A leucine on a β-strand, flanked by small residues and surrounded at a greater distance by lysines and arginines, marked the site studied on a PepSY domain-containing protein from Gammaproteobacteria. The binder was a helical miniprotein of 91 residues. All complexes were modelled, and every binding outcome was predicted from them rather than measured.

Target sequence: MVNKSILLSFLIFTGSFLWAAENKAACENISKAQAVSIAQSAIKGKALSASRSKRGDTVVYRVKVLLENGRVRTILVDGCKGQVIKVD

Starting binder sequence: SDEDELIERFAQYINGGGGSIDEIAEAYQKLKKKIKKMPADKQVKVVKKVLKKNPKFKKDIGQDLIDEFEEAGTPEAKKVAKAIKEILKES

Folding the sequences together gives this model.
């Protein structure tokens, strides 16, 4: 009467995905000047203004571009990836 | 006056006076810099003149100026932005 097979079941506590989302300061890898250049490459015109704002986890540049027909368009540039998000 | 000359030059360029978009943008930037140095009541008067001279692009120019004053963020600048919004409603 010696057979003690106590197998501690490995409790796989699989419930926690431990990759915590980090809420840090907004990402910004490009300058205002670079955002202006990106916007002017995306549409034929001349930038009149650029402003930065935070949008969630990234900085967004709002670039206002004067077109040859006199319209002003707003181009949103992702300050982290350096890509056009939207043309209003 | 200097601001009146800048207003007229910008209007001539944007209304087909032969200016390149670079020249138009430069004239506009100079005009905005001059406006920013003015007291708030004069800023409203000069902006109204700019918009009157450019009726075809009134909304585009007006919205750009609203955004500039709102970005500045001071109470006086926000009052100017509000005044410009009212001018745009008058058509």
């Amino acid at each position: 009467m010696v057979n003690k097979s106590i197998l501690l079941s490995f409790l796989i506590f699989t419930g926690s995905f431990l990759w915590a989302a980090e809420n840090k300061a907004a990402c910004e890898n490009i300058s205002k000047a670079q955002a202006v250049s990106i916007a002017q490459s995306a549409i034929k015109g001349k930038a009149l203004s650029a402003s930065r704002s935070k949008r969630g986890d990234t900085v967004v540049y709002r670039v206002k571009v004067l077109l040859e027909n006199g319209r002003v368009r707003t181009i949103l540039v992702d300050g982290c990836k350096g890509q056009v998000i939207k043309v209003d | 006056s200097d601001e009146d000359e800048l207003i007229e030059r910008f209007a001539q360029y944007i209304n087909g006076g032969g200016g390149s978009i670079d020249e138009i943008a430069e004239a506009y930037q100079k005009l905005k810099k001059k406006i920013k140095k003015m007291p708030a009541d004069k800023q409203v008067k000069v902006v109204k003149k700019v918009l009157k001279k450019n009726p075809k692009f009134k909304k585009d120019i007006g919205q750009d100026l609203i955004d500039e004053f709102e970005e500045a963020g001071t109470p006086e600048a926000k009052k100017v932005a509000k005044a410009i919004k009212e001018i745009l409603k008058e058509s």

The binder's second helix lay against target Lys46, Leu48 and Leu66, while its fourth reached Ser49, Ser51 and Lys64. Each candidate was made from, and compared with, the best design so far, termed the reference. Substitutions always refer to the binder.

The first candidate carried tyrosine in place of Asp67, which had formed a salt bridge with target Lys64. The predicted effect was weaker binding. No reliable pose emerged, and the loss of an acidic partner for the lysine offered a plausible explanation.

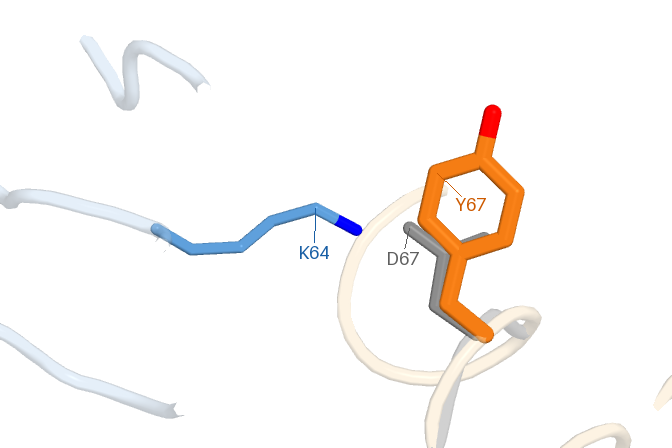
Tyrosine (orange) in place of Asp67 (gray) near target Lys64 (blue), with the variant overlaid on the earlier pose. The close-ups each come from a single predicted structure, whose polar contacts are dashed; the description keeps to bonds found in a majority of the models.

The next combined aspartate in place of Glu8, valine in place of Ile21 and glutamine in place of Lys37. Only Ile21 had engaged the target, resting against Gly45, Lys46 and Glu68. The interface was predicted to bind no differently. Valine exchanged target Gly45 for Leu66, and the other two positions still made no lasting contact.

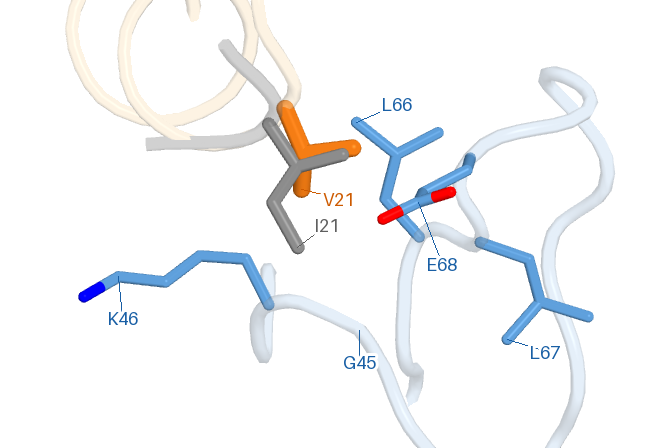
Valine in place of Ile21, with target Gly45, Lys46, Leu66 and Glu68.

Glutamine in place of Ile21 was then joined by asparagine in place of Asp64, a hydrogen-bond partner of target Ser49, and valine in place of Glu71, which lay against target Ser51. Predicted binding strength was lower than for the reference. The complex could not be modelled with confidence. A hydrophobic side chain and two negative charges had gone together, and their effects could not be separated.

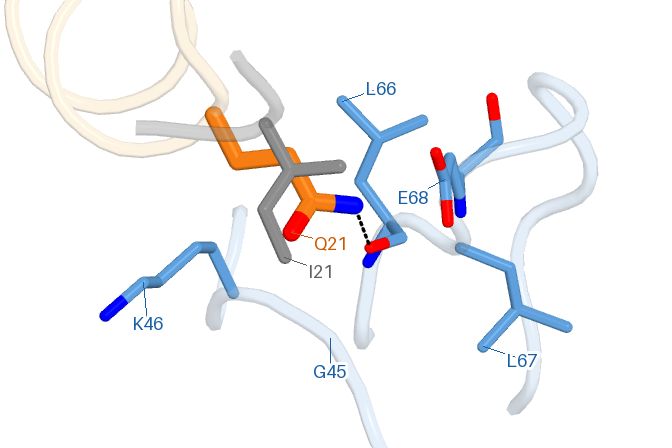
Glutamine in place of Ile21, with target Gly45, Lys46, Leu66 and Glu68.

Valine in place of Ile21 was also examined alone, beside target Gly45, Lys46 and Glu68. It was predicted to leave the binder about equally potent at binding. Valine retained those neighbours and added target Leu66, suggesting that either branched hydrophobic residue could fill this position.

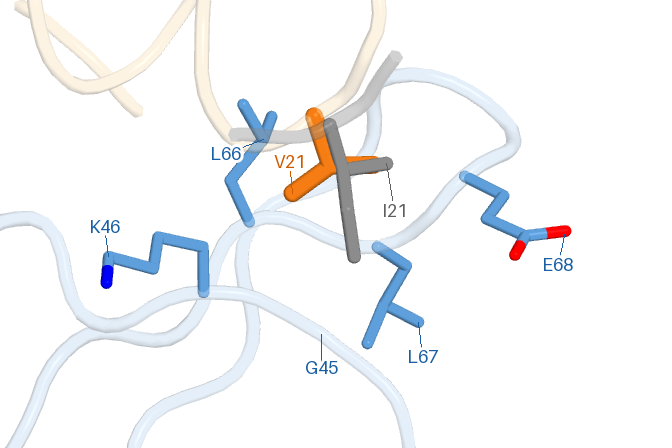
The single substitution of valine in place of Ile21, near target Gly45, Lys46, Leu66 and Glu68.

Another candidate had alanine in place of Gly19, valine in place of Ala25 and glycine in place of Phe69. Of these, only Ala25 had touched the target, at Lys46. Judged against the reference, the predicted hold was far firmer, and all three substitutions were carried forward. Val25 spanned target Lys46, Ala47 and Leu48, while binder Asp22 and Gln63 gained packing against target Lys46 and Lys64, respectively. Better filling of the space over the strand was an attractive explanation, but indirect effects from positions 19 and 69 could not be excluded.

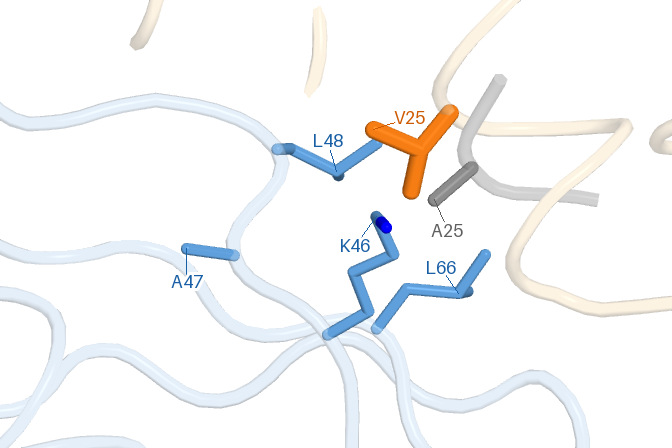
Valine in place of Ala25, with target Lys46, Ala47, Leu48 and Leu66.

Threonine in place of Ile21, isoleucine in place of Tyr28 and methionine in place of Glu71 followed. Ile21 now touched target Gly45, Lys46, Leu66 and Glu68, Tyr28 covered Leu48, and Glu71 paired with target Lys32 while lying along Ser51 and bonding to the Arg52 backbone. The computed effect was much weaker binding. Thr21 kept only Leu66, Ile28 still met Leu48, and Met71 slid toward target Ser53 and Lys54 without either polar link. Binder Gln29 also lost its hydrogen bond to the Leu48 backbone, so the damage appeared widely distributed.

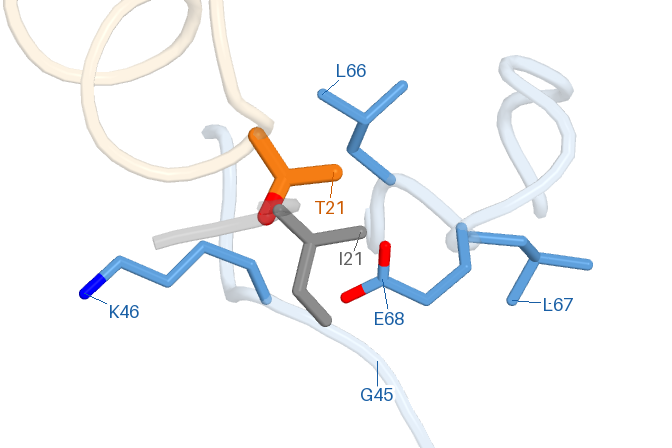
Threonine in place of Ile21, with target Gly45, Lys46, Leu66 and Glu68.

Leucine was next introduced in place of Ile24, which sat against target Leu66. The modelled interface bound far worse. Leucine still reached Leu66, but binder Ile21 lost target Gly45 and Gln63 lost Lys64. The altered branching may have shifted the helices, although the contacts hardly accounted for so large an effect.

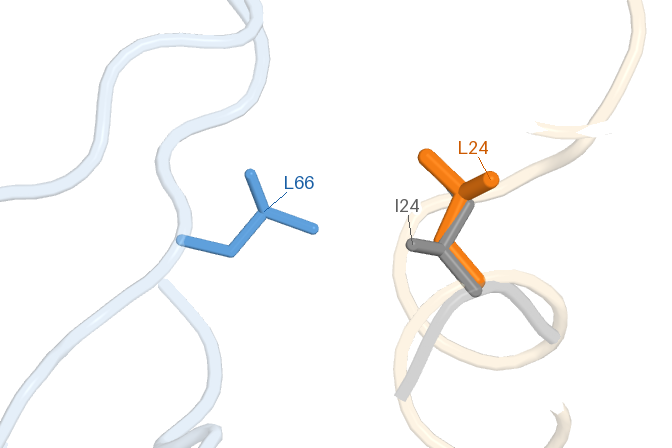
Leucine in place of Ile24, beside target Leu66.

A further candidate contained glutamate in place of Phe57, glutamate in place of Asp67 and serine in place of Glu71. Phe57 had rested on target Val72, Asp67 had paired with Arg62 and Lys64, and Glu71 had linked target Lys32 and Arg52. Predicted binding strength fell far below that of the reference. No dependable pose was obtained. Placing a charge beside the valine, lengthening one acid and removing another could each have contributed.

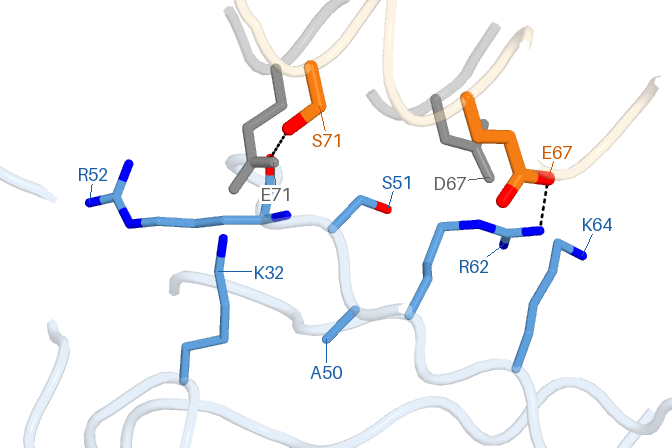
Serine in place of Glu71 and glutamate in place of Asp67, with target Lys32, Ser51, Arg52, Arg62 and Lys64.

Threonine was then tried in place of Gln63, which leaned on target Lys64. The substitution was predicted to render the binder more potent, and it entered the reference. Thr63 formed a hydrogen bond with Lys64, while binder Asp67 gave up its salt bridge to that lysine. A short hydroxyl-bearing side chain apparently served this partner well enough to outweigh the loss.

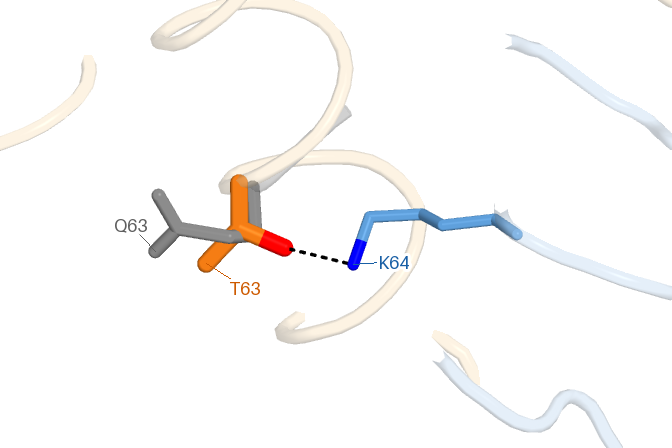
Threonine in place of Gln63, beside target Lys64.

Valine in place of Ile21 returned, together with serine in place of Lys32 and serine in place of Pro39. Ile21 lay among target Gly45, Lys46, Leu66 and Glu68, binder Lys32 only grazed Leu48 and Ser49, and Pro39 had no steady partner. The computed hold was far looser than that of the reference. Valine lost Gly45, and neither serine engaged the target. Since valine had been neutral earlier, suspicion fell on the serines, though the reference had changed in the meantime.

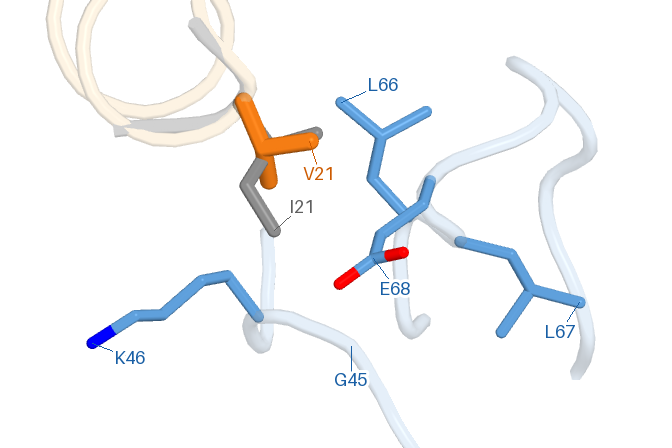
Valine in place of Ile21, near target Gly45, Lys46, Leu66 and Glu68.

Methionine in place of Phe57 altered the loop residue that rested on target Val72. The expected effect was neither stronger nor weaker binding. Methionine merely brushed target Leu48 and Val72, implying that an aromatic ring was dispensable here.

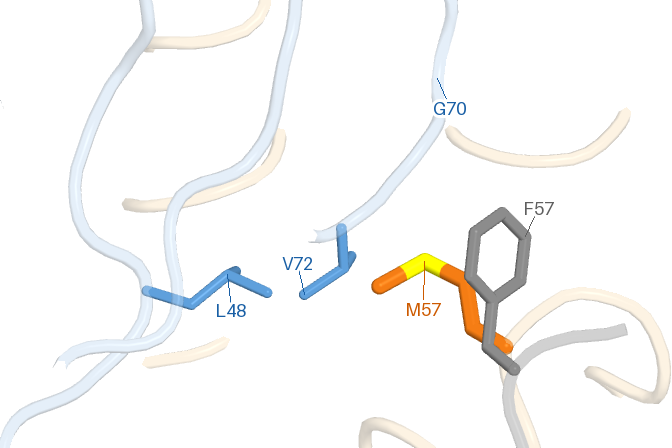
Methionine in place of Phe57, with target Leu48, Gly70 and Val72.

The following candidate combined isoleucine in place of Val25, asparagine in place of Asp64 and arginine in place of Glu71. The original residues had engaged, respectively, target Lys46 and Leu48, Ser49 and Lys64, and Lys32, Ser51 and Arg52. The interface was expected to bind far worse. Its geometry was uncertain, but charge reversal near target Lys32 and Arg52 was a plausible cause, as were crowding at position 25 and the lost charge at 64.

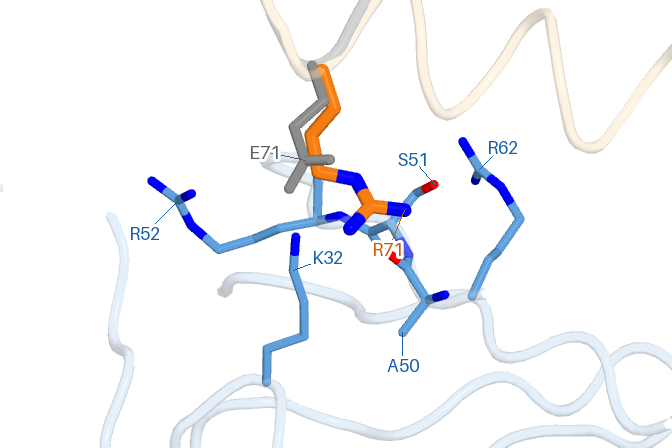
Arginine in place of Glu71, overlaid on the earlier pose, with target Lys32, Ser51, Arg52 and Arg62.

Aspartate in place of Ile21, aspartate in place of Val25 and valine in place of Tyr28 changed the face that covered target Lys46, Leu48 and Leu66. Predicted binding strength was much lower than for the reference. No credible pose was found. Despite the basic residues nearby, this patch probably required nonpolar cover, which two carboxylates and a smaller side chain could not supply.

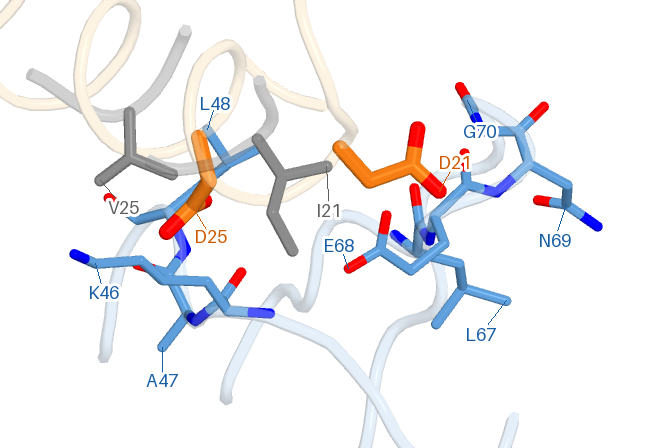
Aspartates in place of Ile21 and Val25, overlaid on the earlier pose, with target Lys46, Ala47, Leu48 and Glu68.

Next came tyrosine in place of Asp22, leucine in place of Tyr28 and tryptophan in place of Asp64. Asp22 had formed a salt bridge with target Lys46, Tyr28 had covered Leu48, and Asp64 had met Ser49 and Lys64. The binder was predicted to be far less potent. The model gave no trustworthy arrangement, possibly because bulky rings had displaced acids beside two lysines, although position 28 could also have mattered.

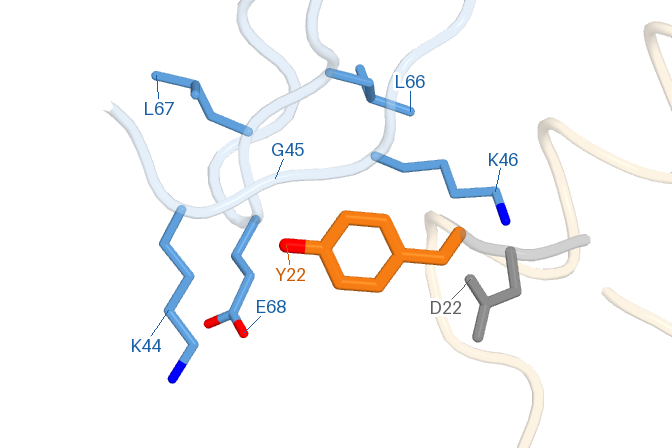
Tyrosine in place of Asp22, with target Lys44, Gly45, Lys46 and Glu68.

Valine in place of Gln29 was combined with tryptophan in place of both Asp64 and Glu71. These residues had hydrogen-bonded to the target's Leu48 backbone, Ser49 and Arg52 backbone, respectively. Against the reference, the modelled hold was much looser. Trp64 kept the Ser49 bond and reached Leu48, and Trp71 lay along target Ser51 to Ser53. However, both backbone bonds, the salt bridge to target Lys32 and the bond from binder Thr63 disappeared. Added bulk seemed a poor exchange for these polar links.

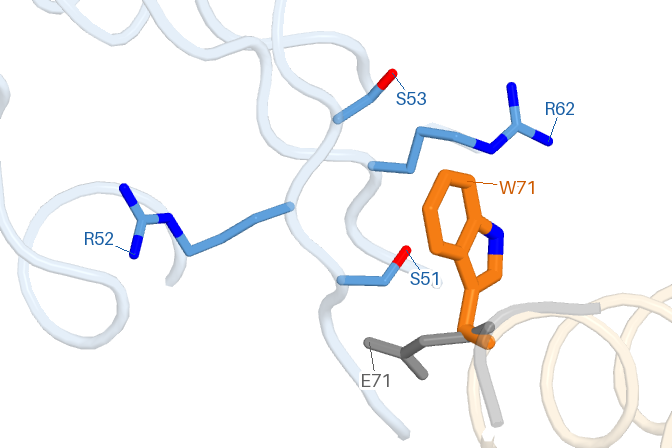
Tryptophan in place of Glu71, with the earlier binder overlaid on the new pose, near target Ser51, Arg52, Ser53 and Arg62.

Arginine was then examined in place of binder Lys32, which lightly touched target Leu48 and Ser49. The predicted effect was weaker binding. Arginine made the same marginal contacts, which left the decline unexplained.

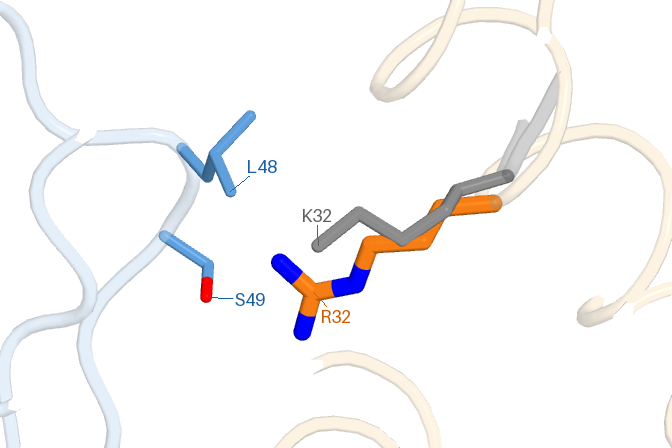
Arginine in place of binder Lys32, with target Leu48 and Ser49.

Proline in place of Gln29 changed the residue that bonded to the backbone of target Leu48. The interface was predicted to bind far worse. No well-defined complex resulted. Proline could not donate that hydrogen bond and probably also distorted the second helix.

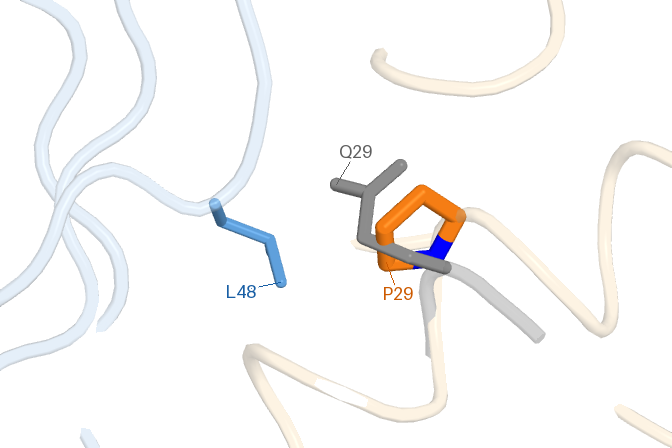
Proline in place of Gln29, beside target Leu48.

Leucine was introduced in place of Val25, which nestled against target Lys46 and Leu48. Computed binding strength was far lower than for the reference. Leucine kept both neighbours, but binder Ile21 lost target Gly45. The longer side chain may have propped the helix away from the strand, consistent with a space that suited valine.

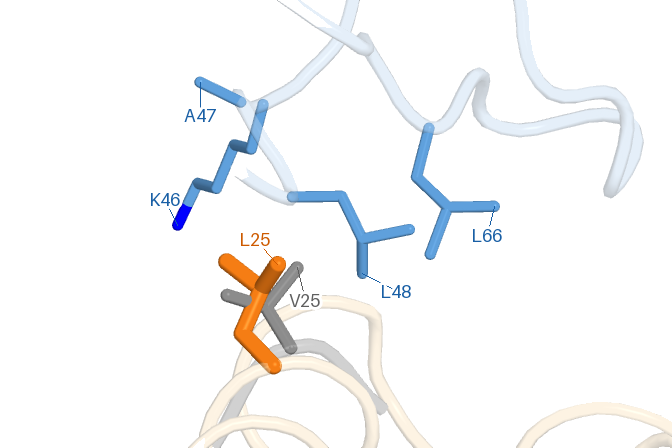
Leucine in place of Val25, with target Lys46, Ala47, Leu48 and Leu66.

Lysine was also tested in place of binder Glu68, which made only glancing contact with target Ser51. It was predicted to render the binder more potent, and it was retained. Lys68 hydrogen-bonded to the backbone of target Ala50, and binder Lys32 gained a bond to Ser49. These gains apparently outweighed the like charge of target Lys32 nearby.

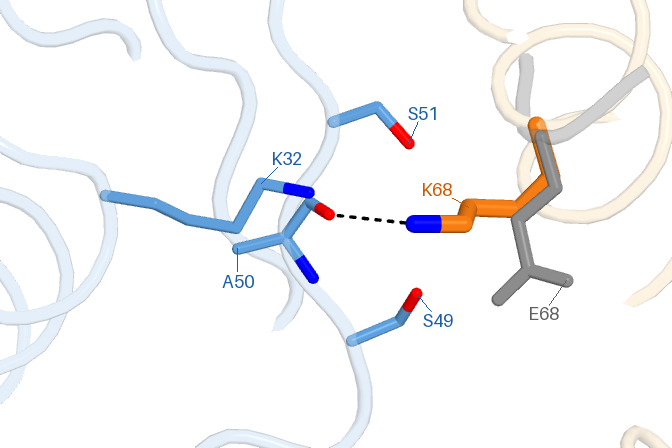
Lysine in place of binder Glu68, with target Lys32, Ser49, Ala50 and Ser51.

This candidate was the best design overall, carrying Ala19, Val25, Thr63, Lys68 and Gly69. Its interface was modelled with confidence, and it was predicted to bind far better than the starting design.

Final binder sequence: SDEDELIERFAQYINGGGASIDEIVEAYQKLKKKIKKMPADKQVKVVKKVLKKNPKFKKDIGTDLIDKGEEAGTPEAKKVAKAIKEILKES

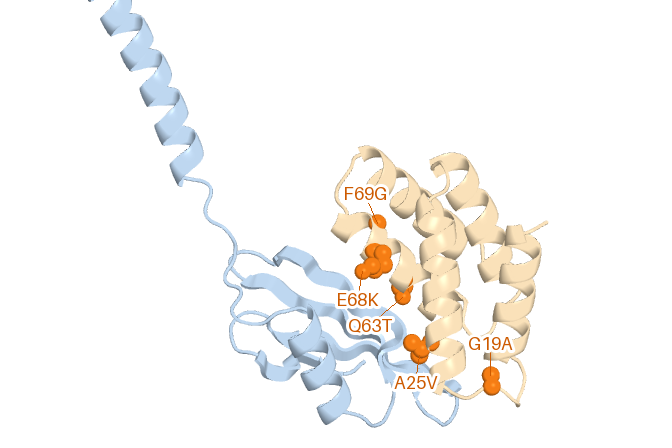
The final complex, with the target in pale blue, the binder in pale orange and side chains that differ from the start as orange spheres.

Taken together, the predictions favoured closely fitted hydrophobic residues over target Lys46, Leu48 and Leu66: isoleucine or valine at binder position 21, isoleucine at 24, valine at 25 and tyrosine at 28. Shape mattered, since leucine was strongly disfavoured at both 24 and 25, whereas position 57 accepted phenylalanine or methionine.

Around this patch, they favoured hydrogen bonds along the target strand, from binder Gln29 to the Leu48 backbone, Lys32 and Asp64 to Ser49, Lys68 to the Ala50 backbone and Glu71 to the Arg52 backbone. Threonine at 63 suited target Lys64, and acids at 22, 67 and 71 paired with target Lys46, Arg62 and Lys32. The evidence for positions 22, 28, 64 and 71 came only from combined substitutions and was less secure. The predictions argued against charges on the hydrophobic face, aromatic residues in place of those acids, arginine at 32 and proline at 29. A positive charge could nevertheless be favoured beside this basic surface where it found a backbone partner.